# Fitting a helical minibinder to a protein-glutamate methylesterase

A protein surface that mixes nonpolar side chains, exposed loop backbone and acidic groups poses a chemical problem: a binder must cover the greasy patches without depriving the polar groups of hydrogen bonds. One such site, on a protein-glutamate methylesterase from Burkholderiaceae, was the target of an 86-residue minibinder. All structures and binding effects described here were predicted by computation, and none was measured.

Target sequence, possibly a single domain of the protein: MTVRRDIAVVAASRGGFKALCRLVSSLDAAYEGSLLIVLHSGPTGPRLLSECLQRHTSLDVEYGHQGQSIEPGHIYLAPPGHHLVVSPSGDLALDDGPKVNHVRPAADPLFESAAACFHRRVVGVVLTGGGSDGTRGLQAIEAAGGIGIVQHPAQAEAPQMPMNALNFDSPNQVLSLTEIGQLLGPLARQ

Starting binder: GPTEKEFKELVDFFEKQKDPDVKRLYRALFALYKMGKKHGAFGEPKVVELFKEGQEMAKIVKKGPLTPKERKTLLKLIEKIIKYMQ

Predicted starting complex, target first:
């Protein structure tokens, strides 16, 4: 049995910038998958989240654009004020619909659309944060044959998002940030 | 080993605690409980060991605020749980 799991979708909120930095710095420099990230709250100040995150990885980091192809070895961020989703054709799309879970970008639309398009290829990851965003999305990913991962809630700065995911779902794994980063590479090569 | 009910009762005890470090242990035990339930793993020797350590910590917490030595023991237990679950 070999199923490439090369579409990783990540949700983070409070404490999420620091967690994402650790996650991407743990990724193999030769990572062959694509990482699609929703962060509800980015770093404060004049620098863009993409610039800040780029400092922790050799993989290309950029905000997603309407119609953009999803490339291996790339990290895509949901831009402020837009839902980042996967279109039925497998490209990125921006959705200006209403807030989901009180936020835009929200992880659930990204996770659900990725699961609908890529099925078993998807790895869903819920990290530190408040609220419940990502919980419904993880359920969709696992129902479509993908893998659900939750950051260990004893590690999370804001444990509510990981705890909600655990309470309403049975993810495939509960891992530290470093272990999540180390797992994604092998999953993408299968 | 512990039954699912016994493990849940331990988790519920820690859920009610106020000390921030004890709340971290609650979250570690909750994660261990959920994954143990999913995989039918409550009888595994390491899970039995961690559960017993959790029970001993509950006795300590019931007596009052943690001493610095007891806090170190609690933090070590948290790290053991995280490491086991990797």
């Amino acid at each position: 049995m070999t199923v490439r799991r090369d579409i990783a979708v990540v949700a983070a909120s409070r404490g999420g910038f620091k967690a994402l930095c650790r996650l991407v710095s743990s990724l193999d420099a030769a990572y062959e998958g694509s990482l699609l990230i929703v962060l509800h709250s980015g770093p404060t100040g004049p620098r863009l989240l993409s610039e800040c995150l780029q400092r922790h990885t050799s993989l290309d980091v950029e905000y997603g654009h309407q119609g953009q192809s999803i490339e291996p070895g790339h990290i895509y961020l949901a831009p402020p004020g837009h839902h980042l989703v996967v279109s039925p054709s497998g490209d990125l799309a921006l959705d200006d619909g209403p807030k989901v879970n009180h936020v835009r970008p929200a992880a659930d639309p990204l996770f659900e659309s990725a699961a609908a398009c890529f099925h078993r290829r998807v790895v869903g990851v819920v990290l530190t944060g408040g609220g419940s965003d990502g919980t419904r999305g993880l359920q969709a990913i696992e129902a479509a044959g993908g893998i659900g991962i939750v950051q260990h809630p004893a590690q999370a700065e804001a444990p509510q998002m990981p705890m909600n995911a655990l309470n309403f779902d049975s993810p495939n794994q509960v891992l530290s940030l470093t272990e999540i980063g180390q797992l994604l590479g092998p999953l993408a090569r299968q | 080993g512990p039954t699912e009910k016994e493990f849940k009762e331990l988790v519920d005890f820690f859920e009610k605690q106020k000390d921030p470090d004890v709340k971290r242990l609650y979250r570690a035990l909750f994660a261990l409980y959920k994954m143990g339930k999913k995989h039918g793993a409550f009888g595994e020797p390491k899970v039995v060991e961690l559960f017993k350590e959790g029970q001993e910590m509950a006795k300590i917490v019931k007596k009052g605020p943690l001493t610095p030595k007891e806090r170190k023991t609690l933090l070590k237990l948290i790290e053991k749980i995280i490491k086991y679950m990797q």

The binder's second helix supplied most of the contacts, joined by its fourth helix and C-terminal tail. Each variant was made from, and compared with, the best design up to that point, called the parent sequence.

## The second helix and the tail

The first change was Lys38Arg, in the second helix. The lysine lay against target Ser170 and hydrogen-bonded to the backbone of Ser170 and Pro171. The modelled interaction became much weaker, and no reliable binding arrangement emerged. Since arginine kept the positive charge, the size or bonding geometry of the lysine tip probably mattered.

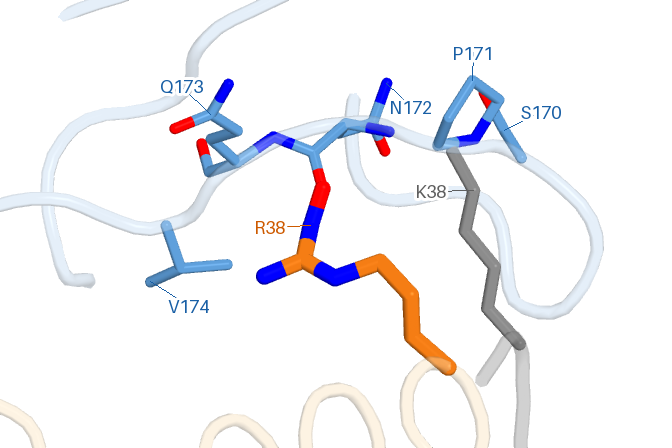
Lys38Arg, with the old side chain in gray, the new one in orange and target residues Ser170 to Val174 in blue. Each close-up shows one of several predicted models, with close polar atoms joined by dashes; the text counts only contacts that most of the models share.

In the tail, Met85Tyr was paired with Gln86His. The methionine had touched target His152 and Val174, and the glutamine target Glu179. Predicted binding was essentially unchanged, so the parent sequence stayed. Tyr85 kept the methionine's partners, His86 added a hydrogen bond to Glu179, and binder His39 gained one to the backbone of target Asn172. Extra contacts did not by themselves bring an advantage.

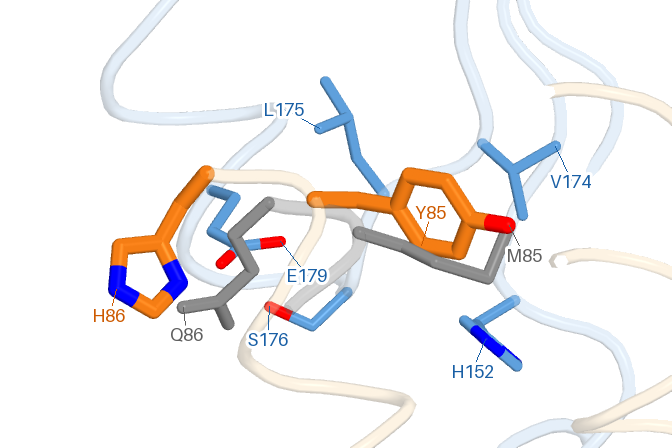
Met85Tyr and Gln86His beside target His152, Val174 and Glu179.

Arg27Glu and Phe30Met altered neighboring turns of the second helix. The arginine had rested on target Pro153, Pro159 and Met163 and bonded to the Pro153 backbone, while the phenylalanine covered target Met163, Leu166 and Asn167. The modelled interface deteriorated severely, leaving the binder's position uncertain. Either a carboxylate on nonpolar surface or the loss of the ring could have been responsible.

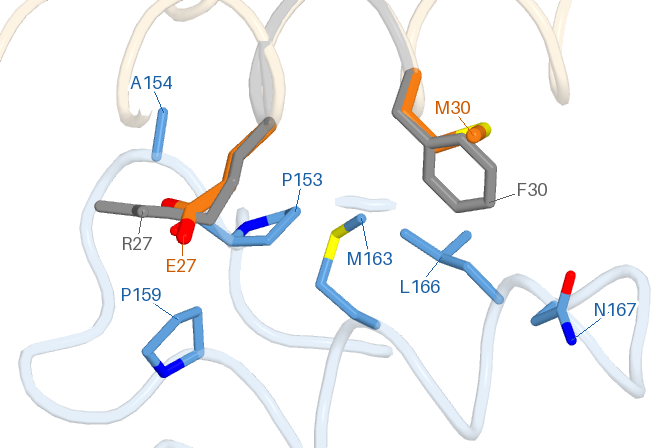
Arg27Glu and Phe30Met, overlaid on the parent's pose, near target Pro153, Pro159, Met163 and Leu166.

Met35Ile replaced a side chain that leaned on target Val174. This variant was a far poorer predicted binder, without a well-defined complex. Isoleucine is also hydrophobic but branches near the backbone, which suggested that the position needed methionine's slender, flexible shape.

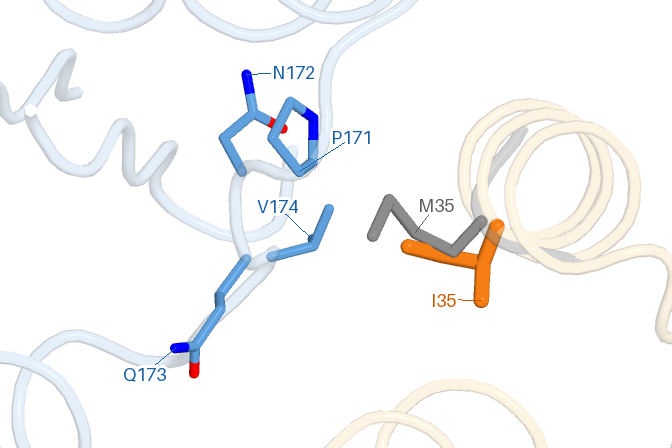
Met35Ile beside target residues Pro171 to Val174.

Arg27Trp came with Ala31Val. Both old residues had touched target Pro153, and the arginine also reached Pro159 and Met163. The modelled interaction got weaker. Trp27 lost the backbone hydrogen bond but added target Ala154, and Val31 added target His152. Meanwhile binder Tyr26 left target Met163, and binder Met35 and Met85 left target Val174. The added bulk may have shifted the binder, although neither change could be blamed alone.

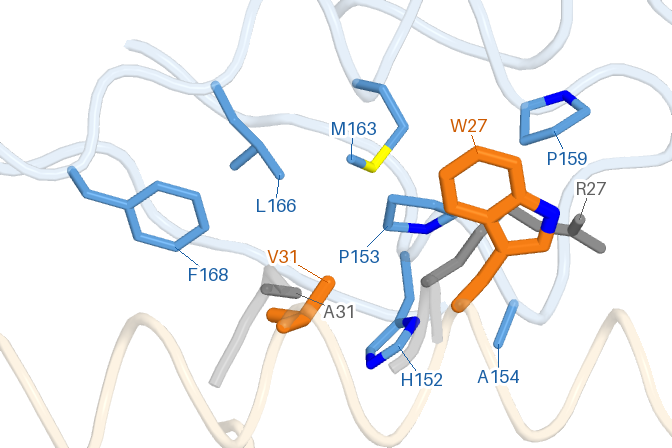
Arg27Trp and Ala31Val among target His152, Pro153, Ala154, Pro159 and Met163.

Met35Phe put an aromatic ring in place of the methionine next to target Val174. It was predicted to destabilize the complex greatly, and no dependable contacts could be assigned. Like the branched isoleucine, a rigid ring probably could not follow the methionine's path.

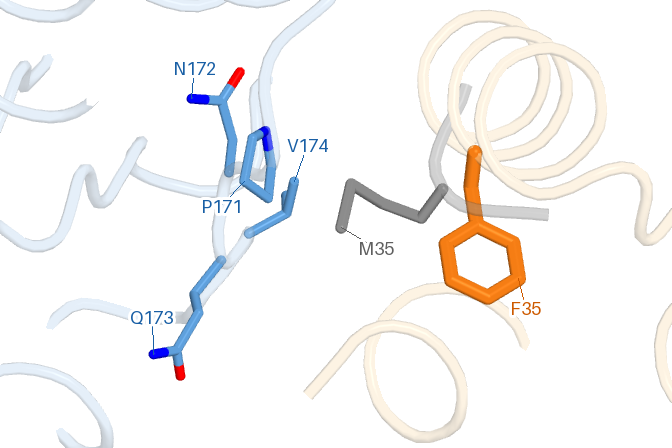
Met35Phe beside target residues Pro171 to Val174.

Lys38Met removed the amine that bonded to the backbone of target Ser170 and Pro171. The change was expected to hurt badly, and the binder could not be placed with confidence. Methionine approximates lysine's shape and arginine its charge, so the two results implied that this loop required both properties together.

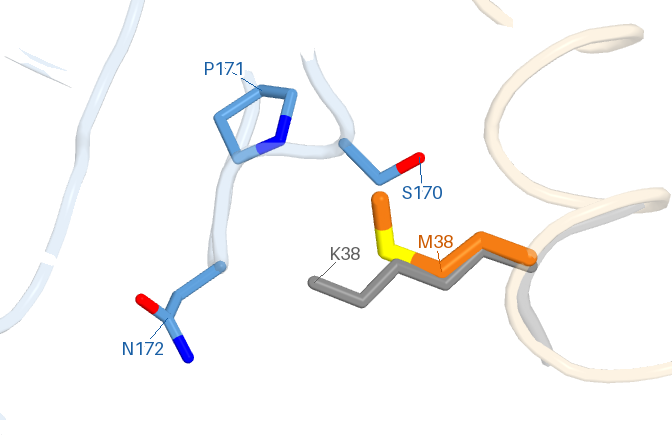
Lys38Met, overlaid on the parent's pose, near target Ser170, Pro171 and Asn172.

## Around target His152 and Ala154

Ala28Leu enlarged a second-helix residue that only grazed target His152 and Ala154. The modelled interface deteriorated sharply, with no convincing fit between the chains. The alanine probably occupied a space too tight for leucine, so its sparse contacts need not have meant spare room.

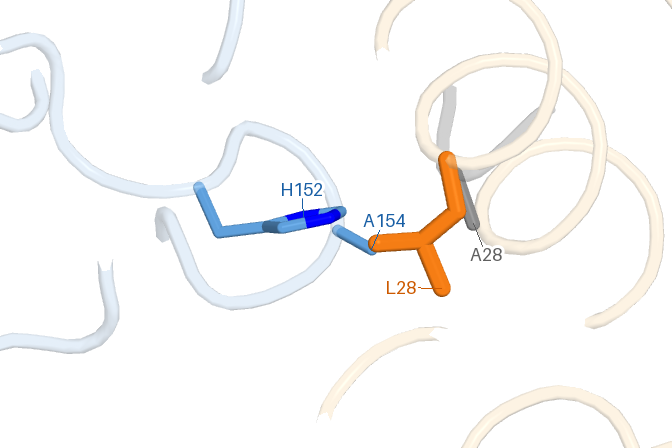
Ala28Leu, overlaid on the parent's pose, facing target His152 and Ala154.

On the fourth helix, Ile82Ala shortened a side chain that sat against those same target residues. The modelled interaction became much weaker and its geometry uncertain. Trimming the isoleucine probably removed a nonpolar support for this side of the interface.

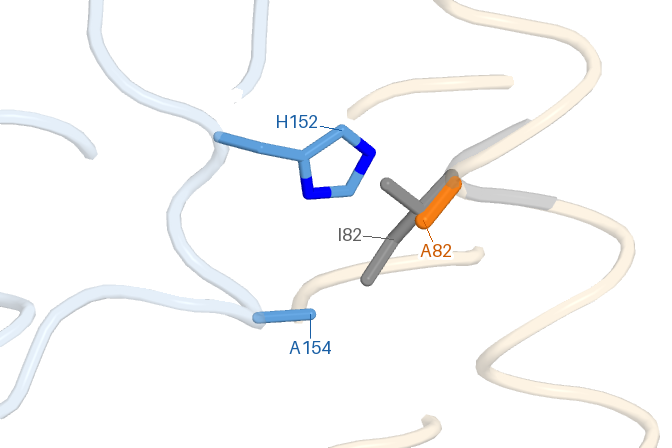
Ile82Ala, overlaid on the parent's pose, facing target His152 and Ala154.

Ile82Tyr instead enlarged the residue covering target His152 and Ala154. It too gave a far poorer predicted binder with no settled orientation. Taken with the alanine result, this pointed to a preference for intermediate size.

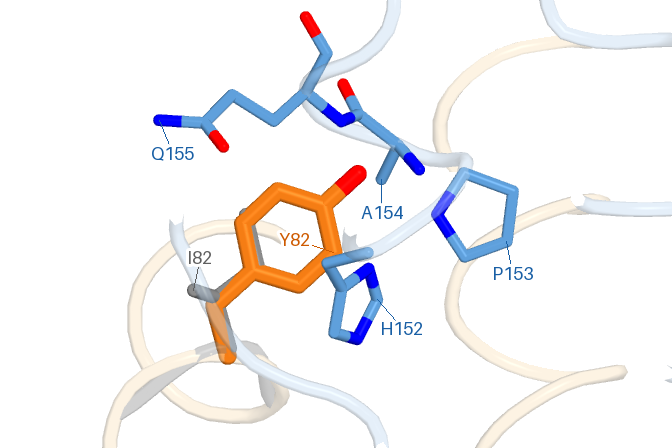
Ile82Tyr beside target residues His152 to Gln155.

Arg27Tyr exchanged the arginine that spanned target Pro153, Pro159 and Met163 and bonded to the Pro153 backbone. The modelled interaction got stronger, and this variant became the parent sequence. Tyr27 gave up the hydrogen bond, kept the nonpolar partners and added target Ala154. Aromatic faces pair well with proline rings and methionine, which probably explained the gain. Tryptophan had reached the same residues, so its greater bulk or the accompanying Ala31Val may have caused that earlier decline.

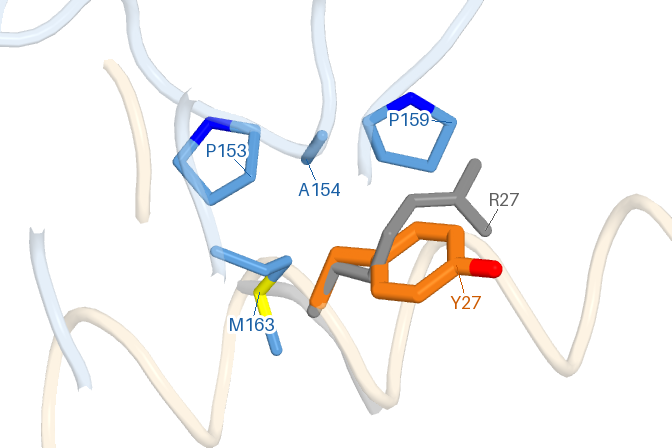
Arg27Tyr against target Pro153, Ala154, Pro159 and Met163.

## The Leu166 patch of the target and the binder's supporting helices

Lys34Leu changed a residue that, in the new parent sequence, lay along target Leu166. It was predicted to destabilize the complex severely, and no trustworthy arrangement remained. Although leucine might seem a natural partner for leucine, lysine probably suited this spot by offering a long nonpolar stem with a tip compatible with water and nearby polar groups.

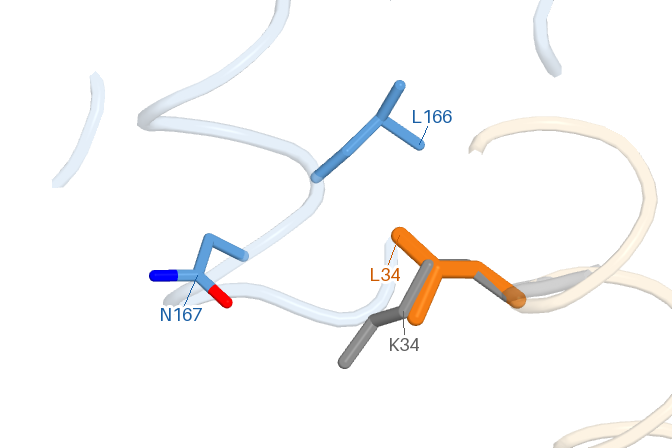
Lys34Leu, overlaid on the parent's pose, near target Leu166 and Asn167.

Glu15Lys and Val48Ile lay in the first and third helices, where neither old residue touched the target consistently. The modelled interface improved, and both changes were carried forward. The new residues also lacked steady target contacts. Elsewhere, binder Lys34 gained a salt bridge to target Asp169, and binder Ala31 and Met35 reached target Val174 and Gln173, respectively, while binder Lys38 lost its bond to the target's Ser170 backbone. An indirect effect through helix packing or overall charge was plausible, but the contacts did not reveal the cause or which change mattered.

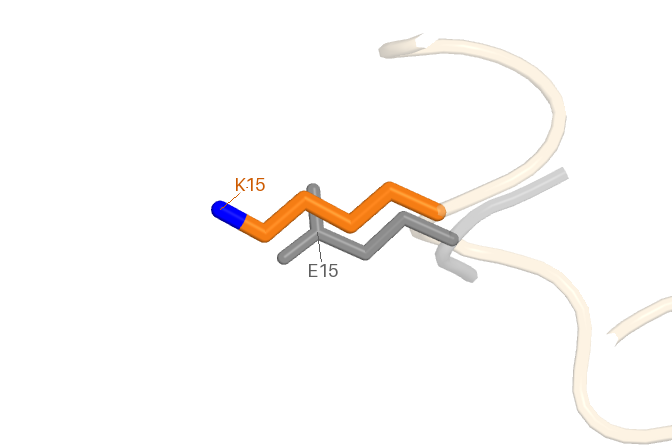
Glu15Lys, with no target residue near enough to be drawn.

## The surface from target His152 to Glu179

Ile82Thr was combined with Met85Phe. The isoleucine had touched target His152 and Ala154, and the methionine His152 and Val174. The modelled interaction got much weaker. Phe85 retained the methionine's partners, but Thr82 traded Ala154 for target Gln155. Salt bridges from binder Lys34 to target Asp169 and from binder Lys38 to target Glu142 also disappeared. A smaller, more polar residue 82 was a plausible cause, though the phenylalanine may have contributed.

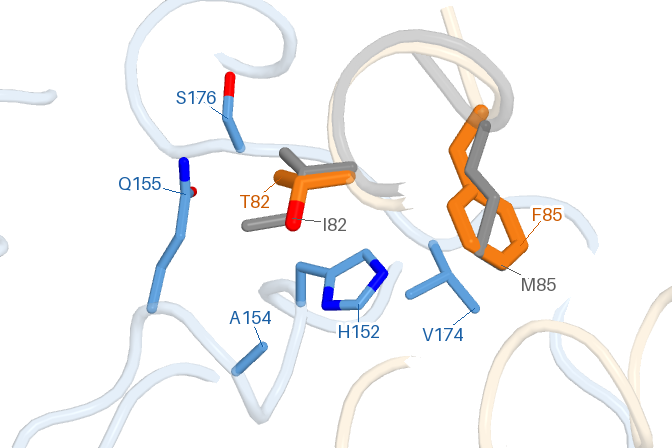
Ile82Thr and Met85Phe near target His152, Ala154, Gln155 and Val174.

Ile82Glu introduced a charge where isoleucine had met target His152 and Ala154. The result was a poorer predicted binder, though the drop was milder than in the other variants at this position. Glu82 kept His152 and hydrogen-bonded to target Gln155, but the Ala154 contact and binder Lys34's salt bridge were lost. The new bond apparently repaid only part of the lost fit.

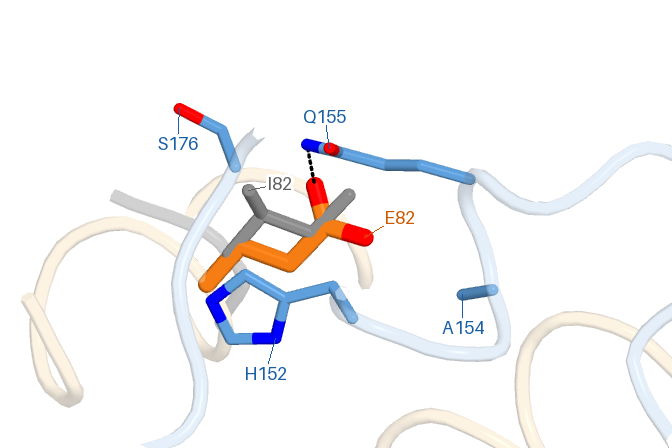
Ile82Glu near target His152, Ala154, Gln155 and Ser176.

Met85His replaced the tail residue that rested on target His152 and Val174. The change was predicted to stabilize the complex and entered the parent sequence. His85 left both partners to lie against target Glu179 and hydrogen-bond to it. A polar ring probably suited this acidic edge. His86 had bonded to the same glutamate in a variant with no net benefit, so the donor's position or surroundings seemed to matter.

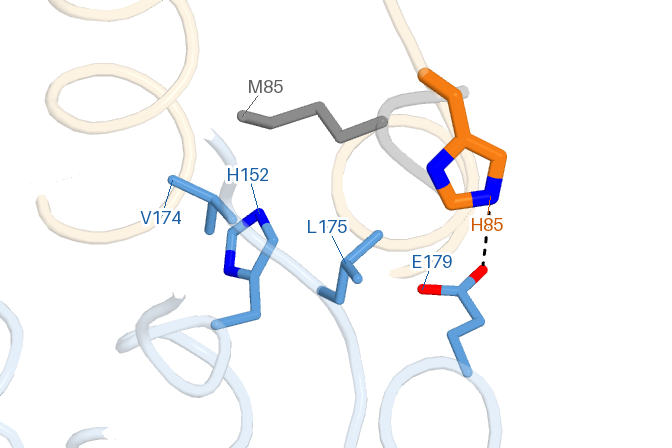
Met85His among target His152, Val174, Leu175 and Glu179.

His39Arg lengthened a second-helix residue that hydrogen-bonded to the backbone of target Asn172. The modelled interaction stayed about as strong, and histidine was retained. Arg39 preserved the bond, and binder Lys34 gained one to the backbone of target Asn167, but binder Ala31 and Met35 lost target Val174 and Gln173, respectively. These shifts may have cancelled out.

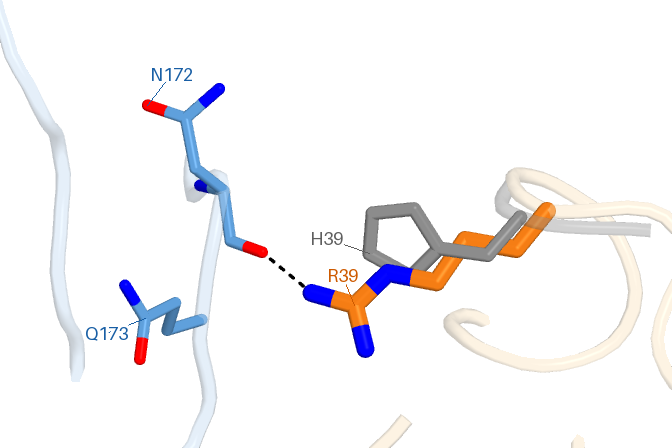
His39Arg beside target Asn172 and Gln173.

Ala28Leu was then made in the updated parent sequence, where the alanine still only brushed target His152 and Ala154. Again it was expected to hurt greatly, and the chains had no reliable docked arrangement. The intervening changes had apparently opened no room for leucine.

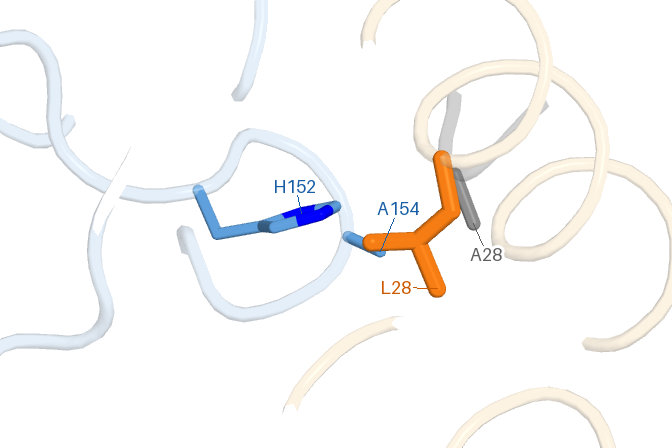
Ala28Leu, overlaid on the updated parent's pose, facing target His152 and Ala154.

## The whole interface

The best design carried Glu15Lys, Arg27Tyr, Val48Ile and Met85His. It was a far better predicted binder than the starting design, and its interface was modelled with confidence.

Final binder: GPTEKEFKELVDFFKKQKDPDVKRLYYALFALYKMGKKHGAFGEPKVIELFKEGQEMAKIVKKGPLTPKERKTLLKLIEKIIKYHQ

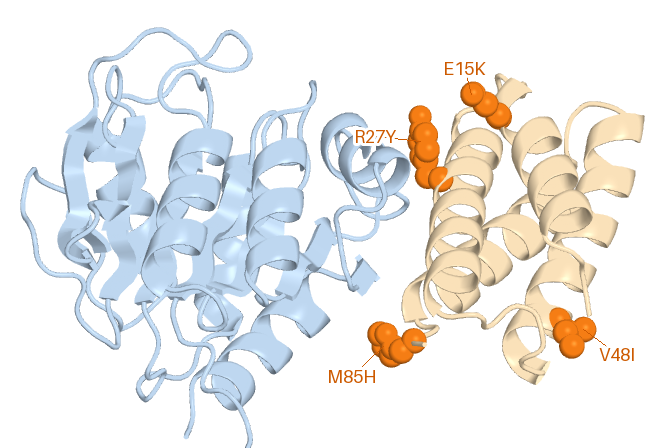
The final complex, with the target in pale blue, the binder in pale orange and the side chains that differ from the start as orange spheres.

The predictions favored a second helix that presented aromatic rings to the target's nonpolar patch. Binder Tyr27 covered target Pro153, Ala154, Pro159 and Met163, while binder Tyr26 and Phe30 also met Met163, and Phe30 extended to Leu166 and Asn167. Shape appeared as important as hydrophobicity, with small alanine preferred at binder position 28, flexible methionine at 35 and medium-sized isoleucine at 82.

For the polar rim, they favored lysines at binder positions 34 and 38, paired with target Asp169 and Glu142, with Lys38 also bonding to loop backbone. Histidine at 85 suited target Glu179, and either histidine or arginine at 39 served the target's Asn172 backbone. Away from the interface, binder Lys15 and Ile48 were favored as a pair.

The predictions argued against bulk at binder position 28, branching or a ring at 35, replacing either interface lysine, and a much smaller, larger or more polar residue at 82. Glutamate or tryptophan at 27, methionine at 30 and valine at 31 also warranted caution, although each was seen only alongside another change.